Reading a nanobody interface on ammonia monooxygenase, one mutation at a time

The surface this nanobody covers is a patch of strands and connecting loops on a bacterial ammonia monooxygenase, whose sequence here may represent a single domain. The patch includes a stretch rich in cysteine and glycine, a strand carrying a tryptophan, and the acidic end of the chain.

The target sequence: MPKFSAVELSKIEDRKGMAFQCPGCGCAHFVQINPKFSPCWQFNGDVERPTVSPSILVKTRWADEHKVCHSFVKDGQIQFLGDCTHALAGKTVEIPDWED

The starting nanobody: QVQLQESGGGLVQAGGSLRLSCTTSGFTIRYRLPSWFRQAPGEEREFVGAITGKIGSTYYADSVKGRFTISRDNAKNTFYLQMNSLKTEDTAVYYCAALRVLPEYINDPENYPYWGQGTQVTVSS

Here is the predicted structure of the unmutated complex.
């Protein structure tokens, strides 16, 4: 079962990339793989055992709070760095299978 | 086609309670960011709160924290806004919305591609 899925954020801007379910955040994250856009990740093309580089840093604003999810994705696993604001900070877990 | 439909709006006295529902079709709410916004006359659309997909973490605007609660029922493909201790300032059209992918700014309505039609809530003194 795939862990990464192709998604399109905007047809007008041709903003296509990959998405995965983050077990730390409980929501999907977008990974830009089109070098036309910045930032852009290198992706091994394996949706079952994804590897991307460099690290993924997601910052989300919630009213007065900043939420941080900072990770490495390698061989279908996600390694959360210690600066994450969620409960899986510092842990490595399998990326769950993608569900539409 | 993704569709969202609010229900449960109406007239309520200050200090009262009201429960809004958002029925959805065309997606599984487990992996979306179900969210509520509101808009008073002459104002911009304002974030009220959201519930994250599988984990079910909730987030609220400061103006409603402690008074409003978001919940969901995956079997009914529906999510809710329980509004308690209502104030006249809560008078607005309430909208449900959904995202596929977590944006940088969850409180920015321009990041939301899917919206309901809105339901009026009027809080009288």

Residues are numbered sequentially along each chain, without an antibody numbering scheme. All the structures and binding effects described here come from structure prediction, and none from a laboratory experiment.

At the start, the nanobody's first binding loop, CDR1, meets target Gln21, Cys27 and Glu99. CDR2 reaches target Gly26, Cys27, Trp62 and Lys67, while CDR3 runs along the target strands around Ala28 and Arg61. Each design below makes one mutation in the nanobody, starting from the best design so far, and is compared with it.

Threonine 28 to isoleucine, in CDR1, is predicted to be harmless, with binding about unchanged. The threonine only grazes target Asp100. The isoleucine rests against target Glu99 and Asp100 and forms a main-chain hydrogen bond with the latter, while binder Thr52 gains contact with target Trp62. A hydrocarbon side chain may have little to offer an acidic chain end. The starting design remains the best so far.

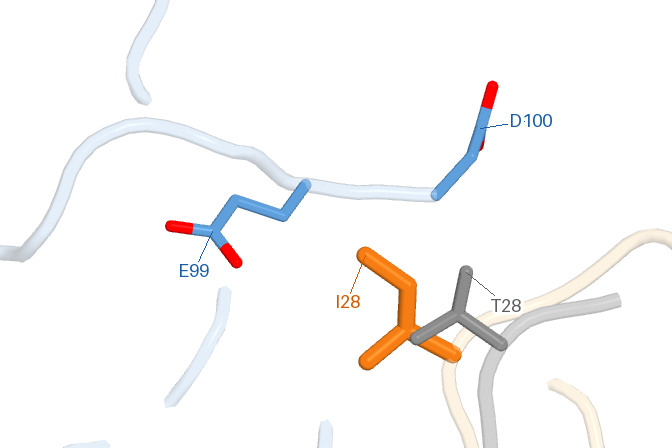
Threonine 28 to isoleucine beside target Glu99 and Asp100, with the old side chain in gray, the new one in orange and target residues in blue. These views use one predicted model apiece and draw its polar contacts as dashes; the text counts only contacts that most of the models share.

With tyrosine 31 to tryptophan, also in CDR1, the nanobody is predicted to bind much more tightly. The tyrosine leans on target Gln21. The tryptophan keeps that contact, spreads across target Pro23, Gly26, Pro96 and Glu99, and forms a hydrogen bond with Glu99. Binder Arg100 also gains a hydrogen bond to that glutamate's backbone. Proline rings and the exposed backbone of glycine make good resting places for a flat aromatic group, and the larger indole probably helps by spanning them. This mutation is carried forward.

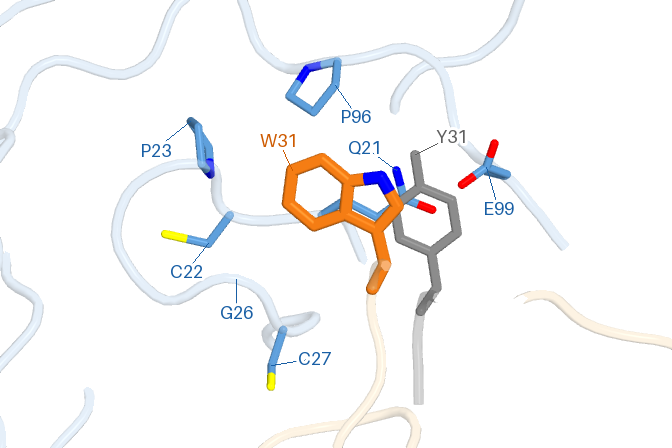
Tyrosine 31 to tryptophan among target residues including Gln21, Pro23, Gly26, Pro96 and Glu99.

Changing leucine 102 to tryptophan, in CDR3, sends computed binding sharply down. The leucine nestles among target Cys25, Cys27, Thr60 and Trp62. The tryptophan keeps the main-chain hydrogen bond to target Ala28 and reaches His29, but gives up Cys25 and Trp62. Next door, binder Pro103 and Glu104 lose their backbone hydrogen bonds to target Thr60 and Arg61. The bulky ring seems to push the loop away from that strand, and Leu102 stays.

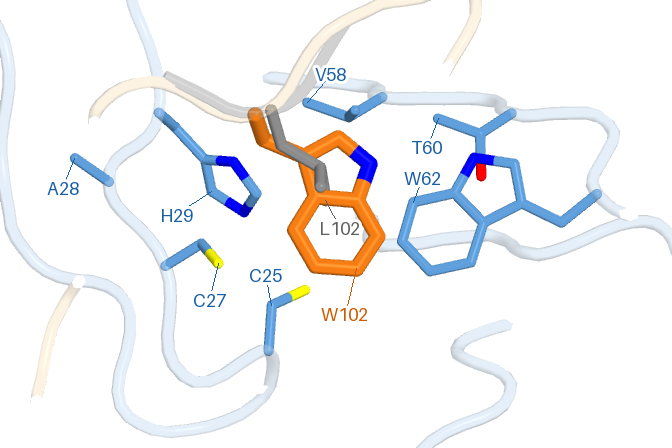
Leucine 102 to tryptophan, with target Cys25, Cys27, His29, Thr60 and Trp62 among the residues drawn.

Isoleucine 106 to glutamate, further along CDR3, is predicted to be very harmful. The isoleucine lies against target Trp62. The glutamate variant cannot be placed on the target with confidence, so its contacts are unknown. A likely cost is the loss of a well-fitting nonpolar partner for the tryptophan ring. The mutation is dropped.

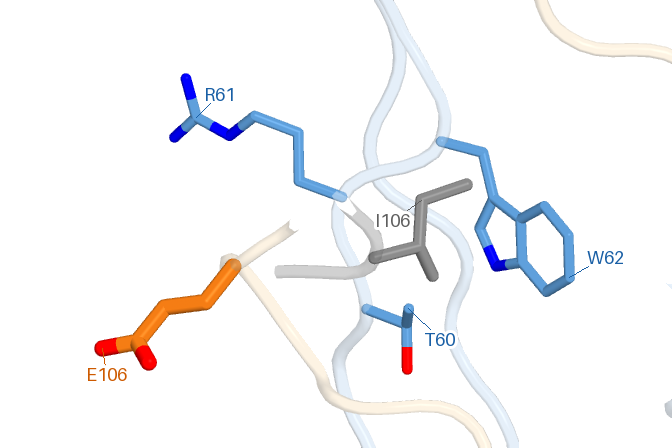
Isoleucine 106 to glutamate near target Thr60, Arg61 and Trp62, with the variant laid onto the earlier design's pose.

Mutating isoleucine 55 to glutamate, in CDR2, sends computed binding sharply up. The isoleucine touches target Cys25 and Gly26, whereas the glutamate has no lasting contact with the target. Elsewhere, binder Leu33 meets target Cys27, and binder Tyr59 gains contact with target Glu65 and a hydrogen bond to Lys67. In exchange, binder Trp31 loses its hydrogen bond to target Glu99, and binder Arg100 lets go of target Ala28 and Trp98.

The glutamate's own contacts do not explain the gain. Perhaps a side chain that is comfortable in water lets the neighboring loops settle better. Glu55 joins Trp31 in the best design so far.

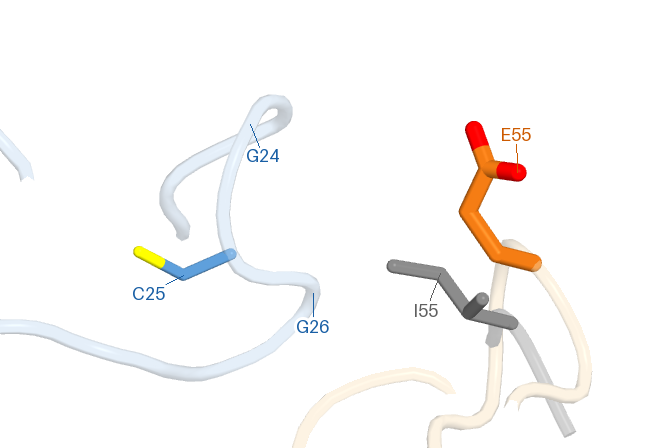
Isoleucine 55 to glutamate beside target Gly24, Cys25 and Gly26.

The design with isoleucine 106 to leucine is predicted to bind far more weakly. Leucine keeps both the contact with target Trp62 and the main-chain hydrogen bond to Arg61, and it even adds Thr60. Binder Leu102 picks up target His29 as well. However, binder Thr52 loses target Trp62, and binder Asn107 loses its hydrogen bond to target Ala63. Leucine and isoleucine differ only in where they branch, which suggests that this site depends on exact shape as well as hydrophobicity. Ile106 is retained.

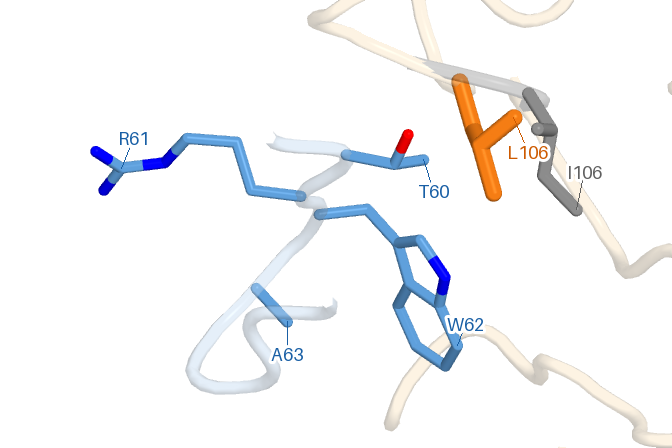
Isoleucine 106 to leucine alongside target Thr60, Arg61, Trp62 and Ala63.

Returning tryptophan 31 to tyrosine, now with Glu55 present, is predicted to be strongly harmful. The tyrosine touches target Gln21, Gly26, Cys27 and Pro96, but misses Cys22, Pro23 and Glu99, which the tryptophan covers. The tryptophan has no hydrogen bond to target Glu99 in this background, so its advantage probably lies mostly in its broad surface. Trp31 stays.

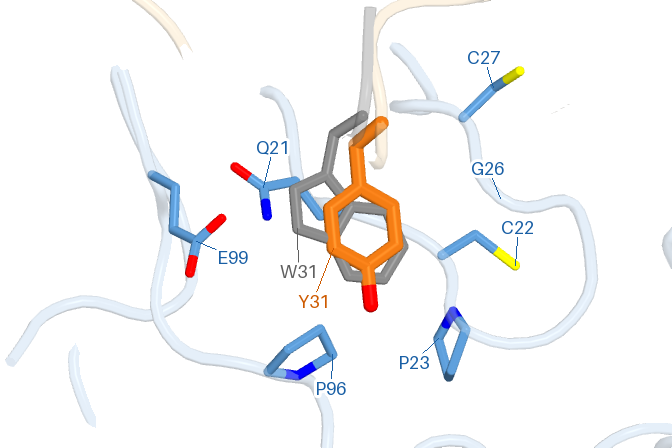
Tryptophan 31 to tyrosine, with target residues including Gln21, Cys22, Pro23, Pro96 and Glu99.

With tryptophan 31 to phenylalanine, computed binding goes far down. The phenyl ring reaches target Gln21, Gly26 and Cys27, leaving Cys22, Pro23, Pro96 and Glu99 behind. A new contact between binder Phe47 and target Ala63 does not make up for it. An aromatic ring alone appears insufficient without the reach of the indole, and the mutation is set aside.

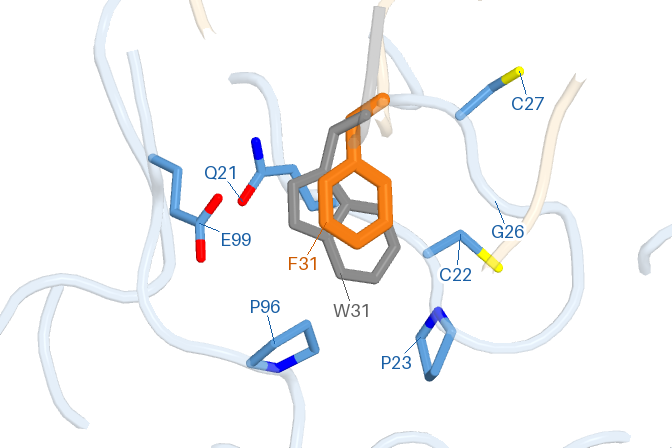
Tryptophan 31 to phenylalanine near target residues including Gln21, Pro23, Gly26, Cys27 and Pro96.

Asparagine 107 to aspartate, in CDR3, gives a design predicted to bind more weakly. The asparagine forms a hydrogen bond with the backbone of target Ala63, a residue the aspartate hardly reaches. The two side chains have nearly the same shape, but an amide can donate a hydrogen bond and a charged carboxylate cannot. That difference plausibly accounts for the loss. Asn107 is kept.

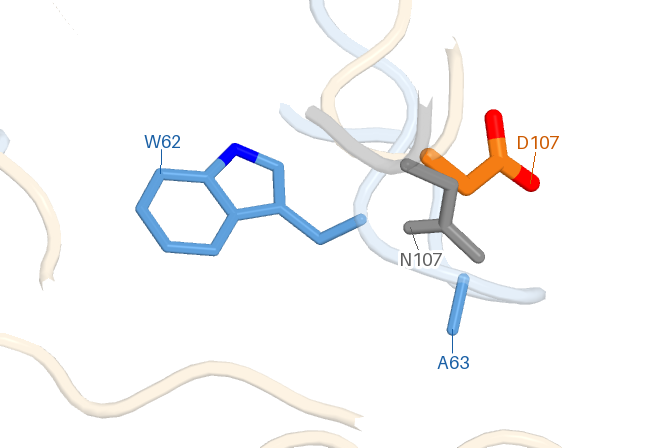
Asparagine 107 to aspartate next to target Trp62 and Ala63.

In CDR2, tyrosine 59 to glutamate is predicted to be very harmful. The tyrosine lies across target Trp62, Glu65 and Lys67 and forms a hydrogen bond with the lysine. Glutamate could in principle pair with that lysine, but it touches only target Trp62 and Ala63. The losses spread: binder Arg30 gives up its salt bridge to target Glu99, binder Trp31 loses target Cys22, and binder Leu102 loses target Trp62. The ring probably helps seat the whole nanobody, and a negative charge may be unwelcome near target Asp64 and Glu65. Tyr59 remains.

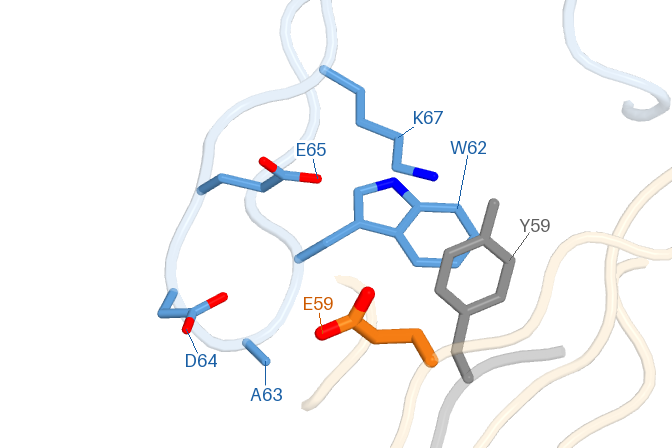
Tyrosine 59 to glutamate with target Trp62, Ala63, Asp64, Glu65 and Lys67.

Changing arginine 100 to tyrosine, in CDR3, takes computed binding steeply down. Both side chains touch target Val7, and the only contact lost is between binder Trp31 and target Cys22. That hardly explains so large an effect, although a rigid ring may fit awkwardly here. The tyrosine is not carried forward.

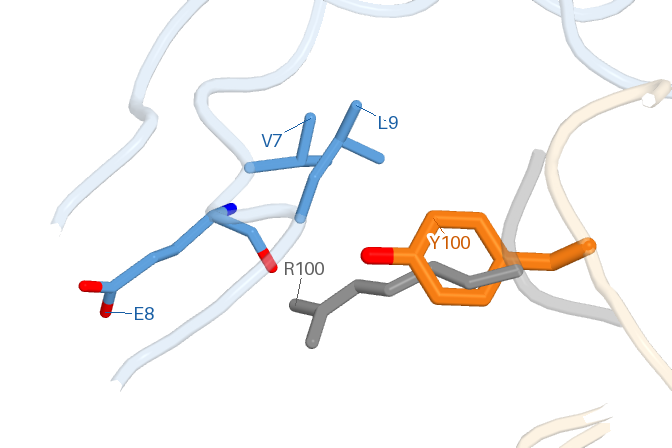
Arginine 100 to tyrosine beside target Val7, Glu8 and Leu9.

After valine 101 to glycine, the nanobody is predicted to bind much more weakly. This CDR3 valine sits in a hydrophobic patch made by target Leu9, Ala28 and Phe30. With glycine, no reliable binding arrangement emerges. Removing the side chain would both leave the patch uncovered and make the loop more flexible, and either could contribute. Val101 stays.

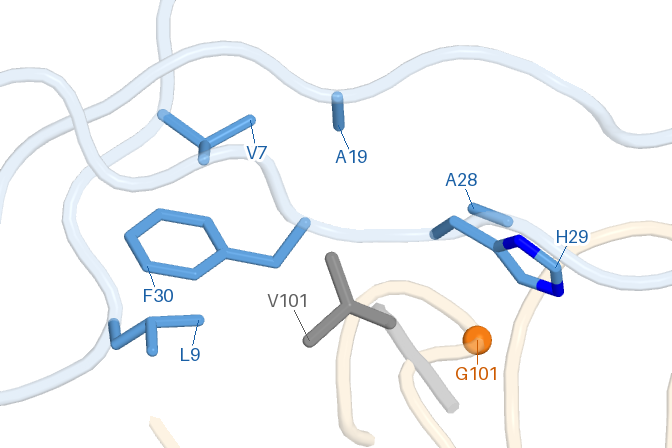
Valine 101 to glycine among target residues including Leu9, Ala28, His29 and Phe30.

Asparagine 107 to valine is predicted to be harmful. The valine touches target Ala63, but its side chain cannot make the asparagine's hydrogen bond to that residue's backbone. Binder Tyr59 also loses contact with target Glu65. Together with the aspartate design, this points to the amide's hydrogen bond as the useful feature, and the asparagine is retained.

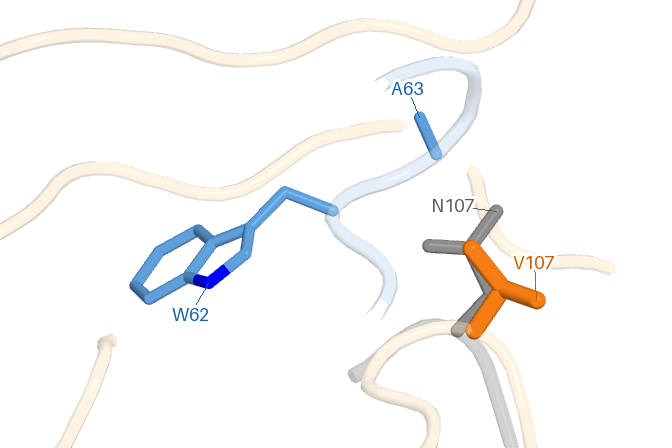
Asparagine 107 to valine next to target Trp62 and Ala63.

With proline 109 to glutamate, in CDR3, computed binding goes down by a wide margin. Neither residue makes a persistent contact with the target, so the interface offers no direct explanation. Proline restricts the backbone and may help hold the loop in its binding shape, though the added charge could also matter. Pro109 is kept.

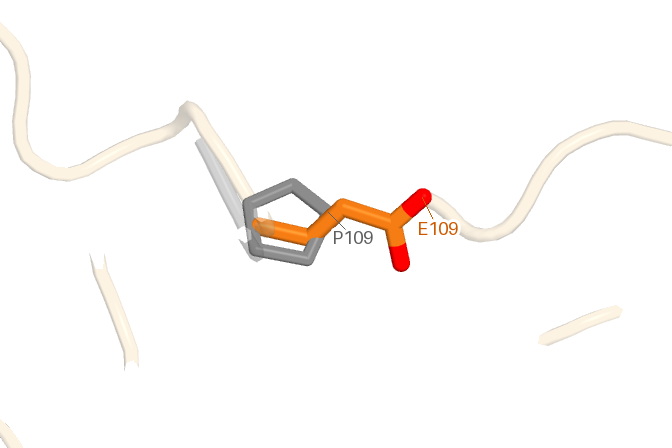
Proline 109 to glutamate, with no target residue close enough to be drawn.

The design with arginine 100 to leucine is predicted to bind more tightly. Leucine rests against target Val7, as arginine does, and binder Trp31 gains a hydrogen bond to target Gln21. The arginine forms a salt bridge with target Asp100 in the starting design, but it has already lost that pairing by this point. A compact aliphatic side chain probably suits the valine better than either a long charged one or tyrosine's ring. Leu100 becomes part of the best design so far.

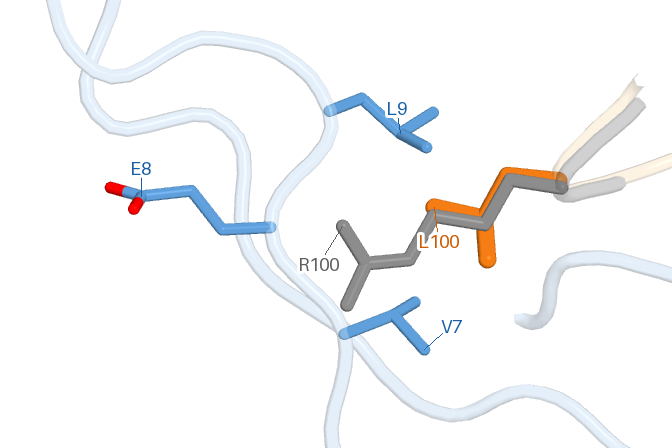
Arginine 100 to leucine beside target Val7, Glu8 and Leu9.

Isoleucine 106 to glutamine is predicted to be highly harmful. The glutamine still touches target Trp62 but lacks the main-chain hydrogen bond to Arg61. Binder Asn107 and Trp31 lose their hydrogen bonds to target Ala63 and Gln21, and binder Leu33 leaves target Cys27. New contacts link binder Trp31, Thr52 and Lys54 to target Ala28, Cys27 and Gly26, respectively, suggesting that the nanobody shifts. As with glutamate and leucine, what seems to be missing is isoleucine's particular nonpolar shape, branched close to the backbone. The mutation is dropped.

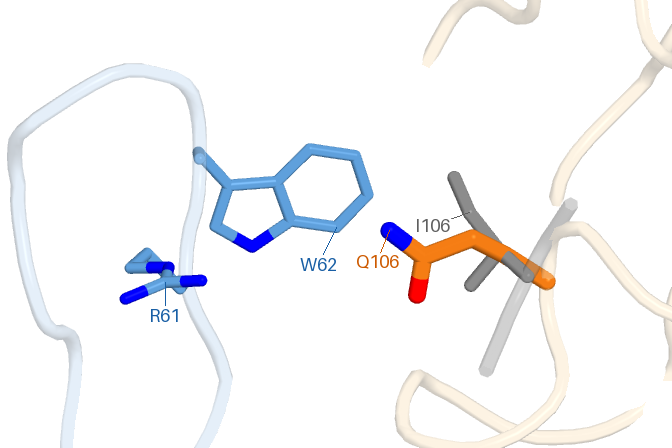
Isoleucine 106 to glutamine near target Arg61 and Trp62, with the old binder laid onto the new pose.

The best design overall carries tyrosine 31 to tryptophan, isoleucine 55 to glutamate and arginine 100 to leucine. It is predicted to bind far more tightly than the start, and its interface is modelled with confidence.

Its sequence: QVQLQESGGGLVQAGGSLRLSCTTSGFTIRWRLPSWFRQAPGEEREFVGAITGKEGSTYYADSVKGRFTISRDNAKNTFYLQMNSLKTEDTAVYYCAALLVLPEYINDPENYPYWGQGTQVTVSS

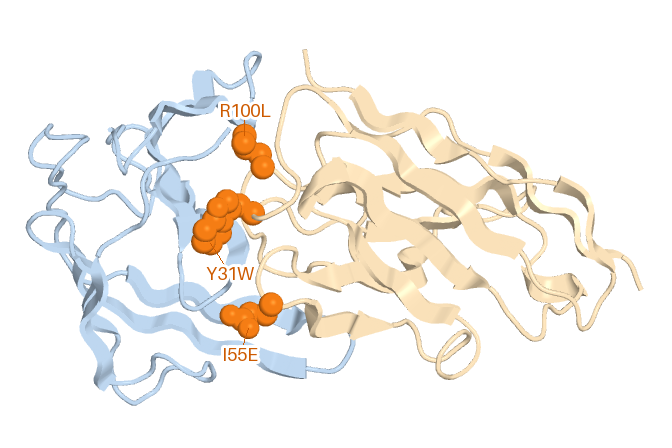
The whole final complex, with the target in pale blue, the binder in pale orange and the side chains that differ from the start as orange spheres.

Against this target, the predictions favor a CDR3 that combines backbone hydrogen bonds to target Ala28 and Arg61 with closely fitted aliphatic side chains. Binder Leu100 meets target Val7, and binder Val101 covers the patch around target Leu9 and Phe30. Binder Leu102 bridges the target's cysteine-rich stretch and its Trp62, a ring that binder Ile106 also leans on. Around this core, the predictions favor a broad tryptophan at binder position 31, a tyrosine at 59 that can reach target Trp62 and Lys67, and an asparagine at 107 to bond with the target backbone. They also prefer glutamate to isoleucine at binder position 55 and proline to glutamate at 109, although neither preferred residue steadily touches the target.

The changes to avoid in the binder, by the same predictions, are large rings at 100 or 102, smaller rings at 31, removal of the side chain at 101, loss of the amide at 107, and glutamate at 59. At 106, none of the replacements tried is tolerated, including one as similar as leucine.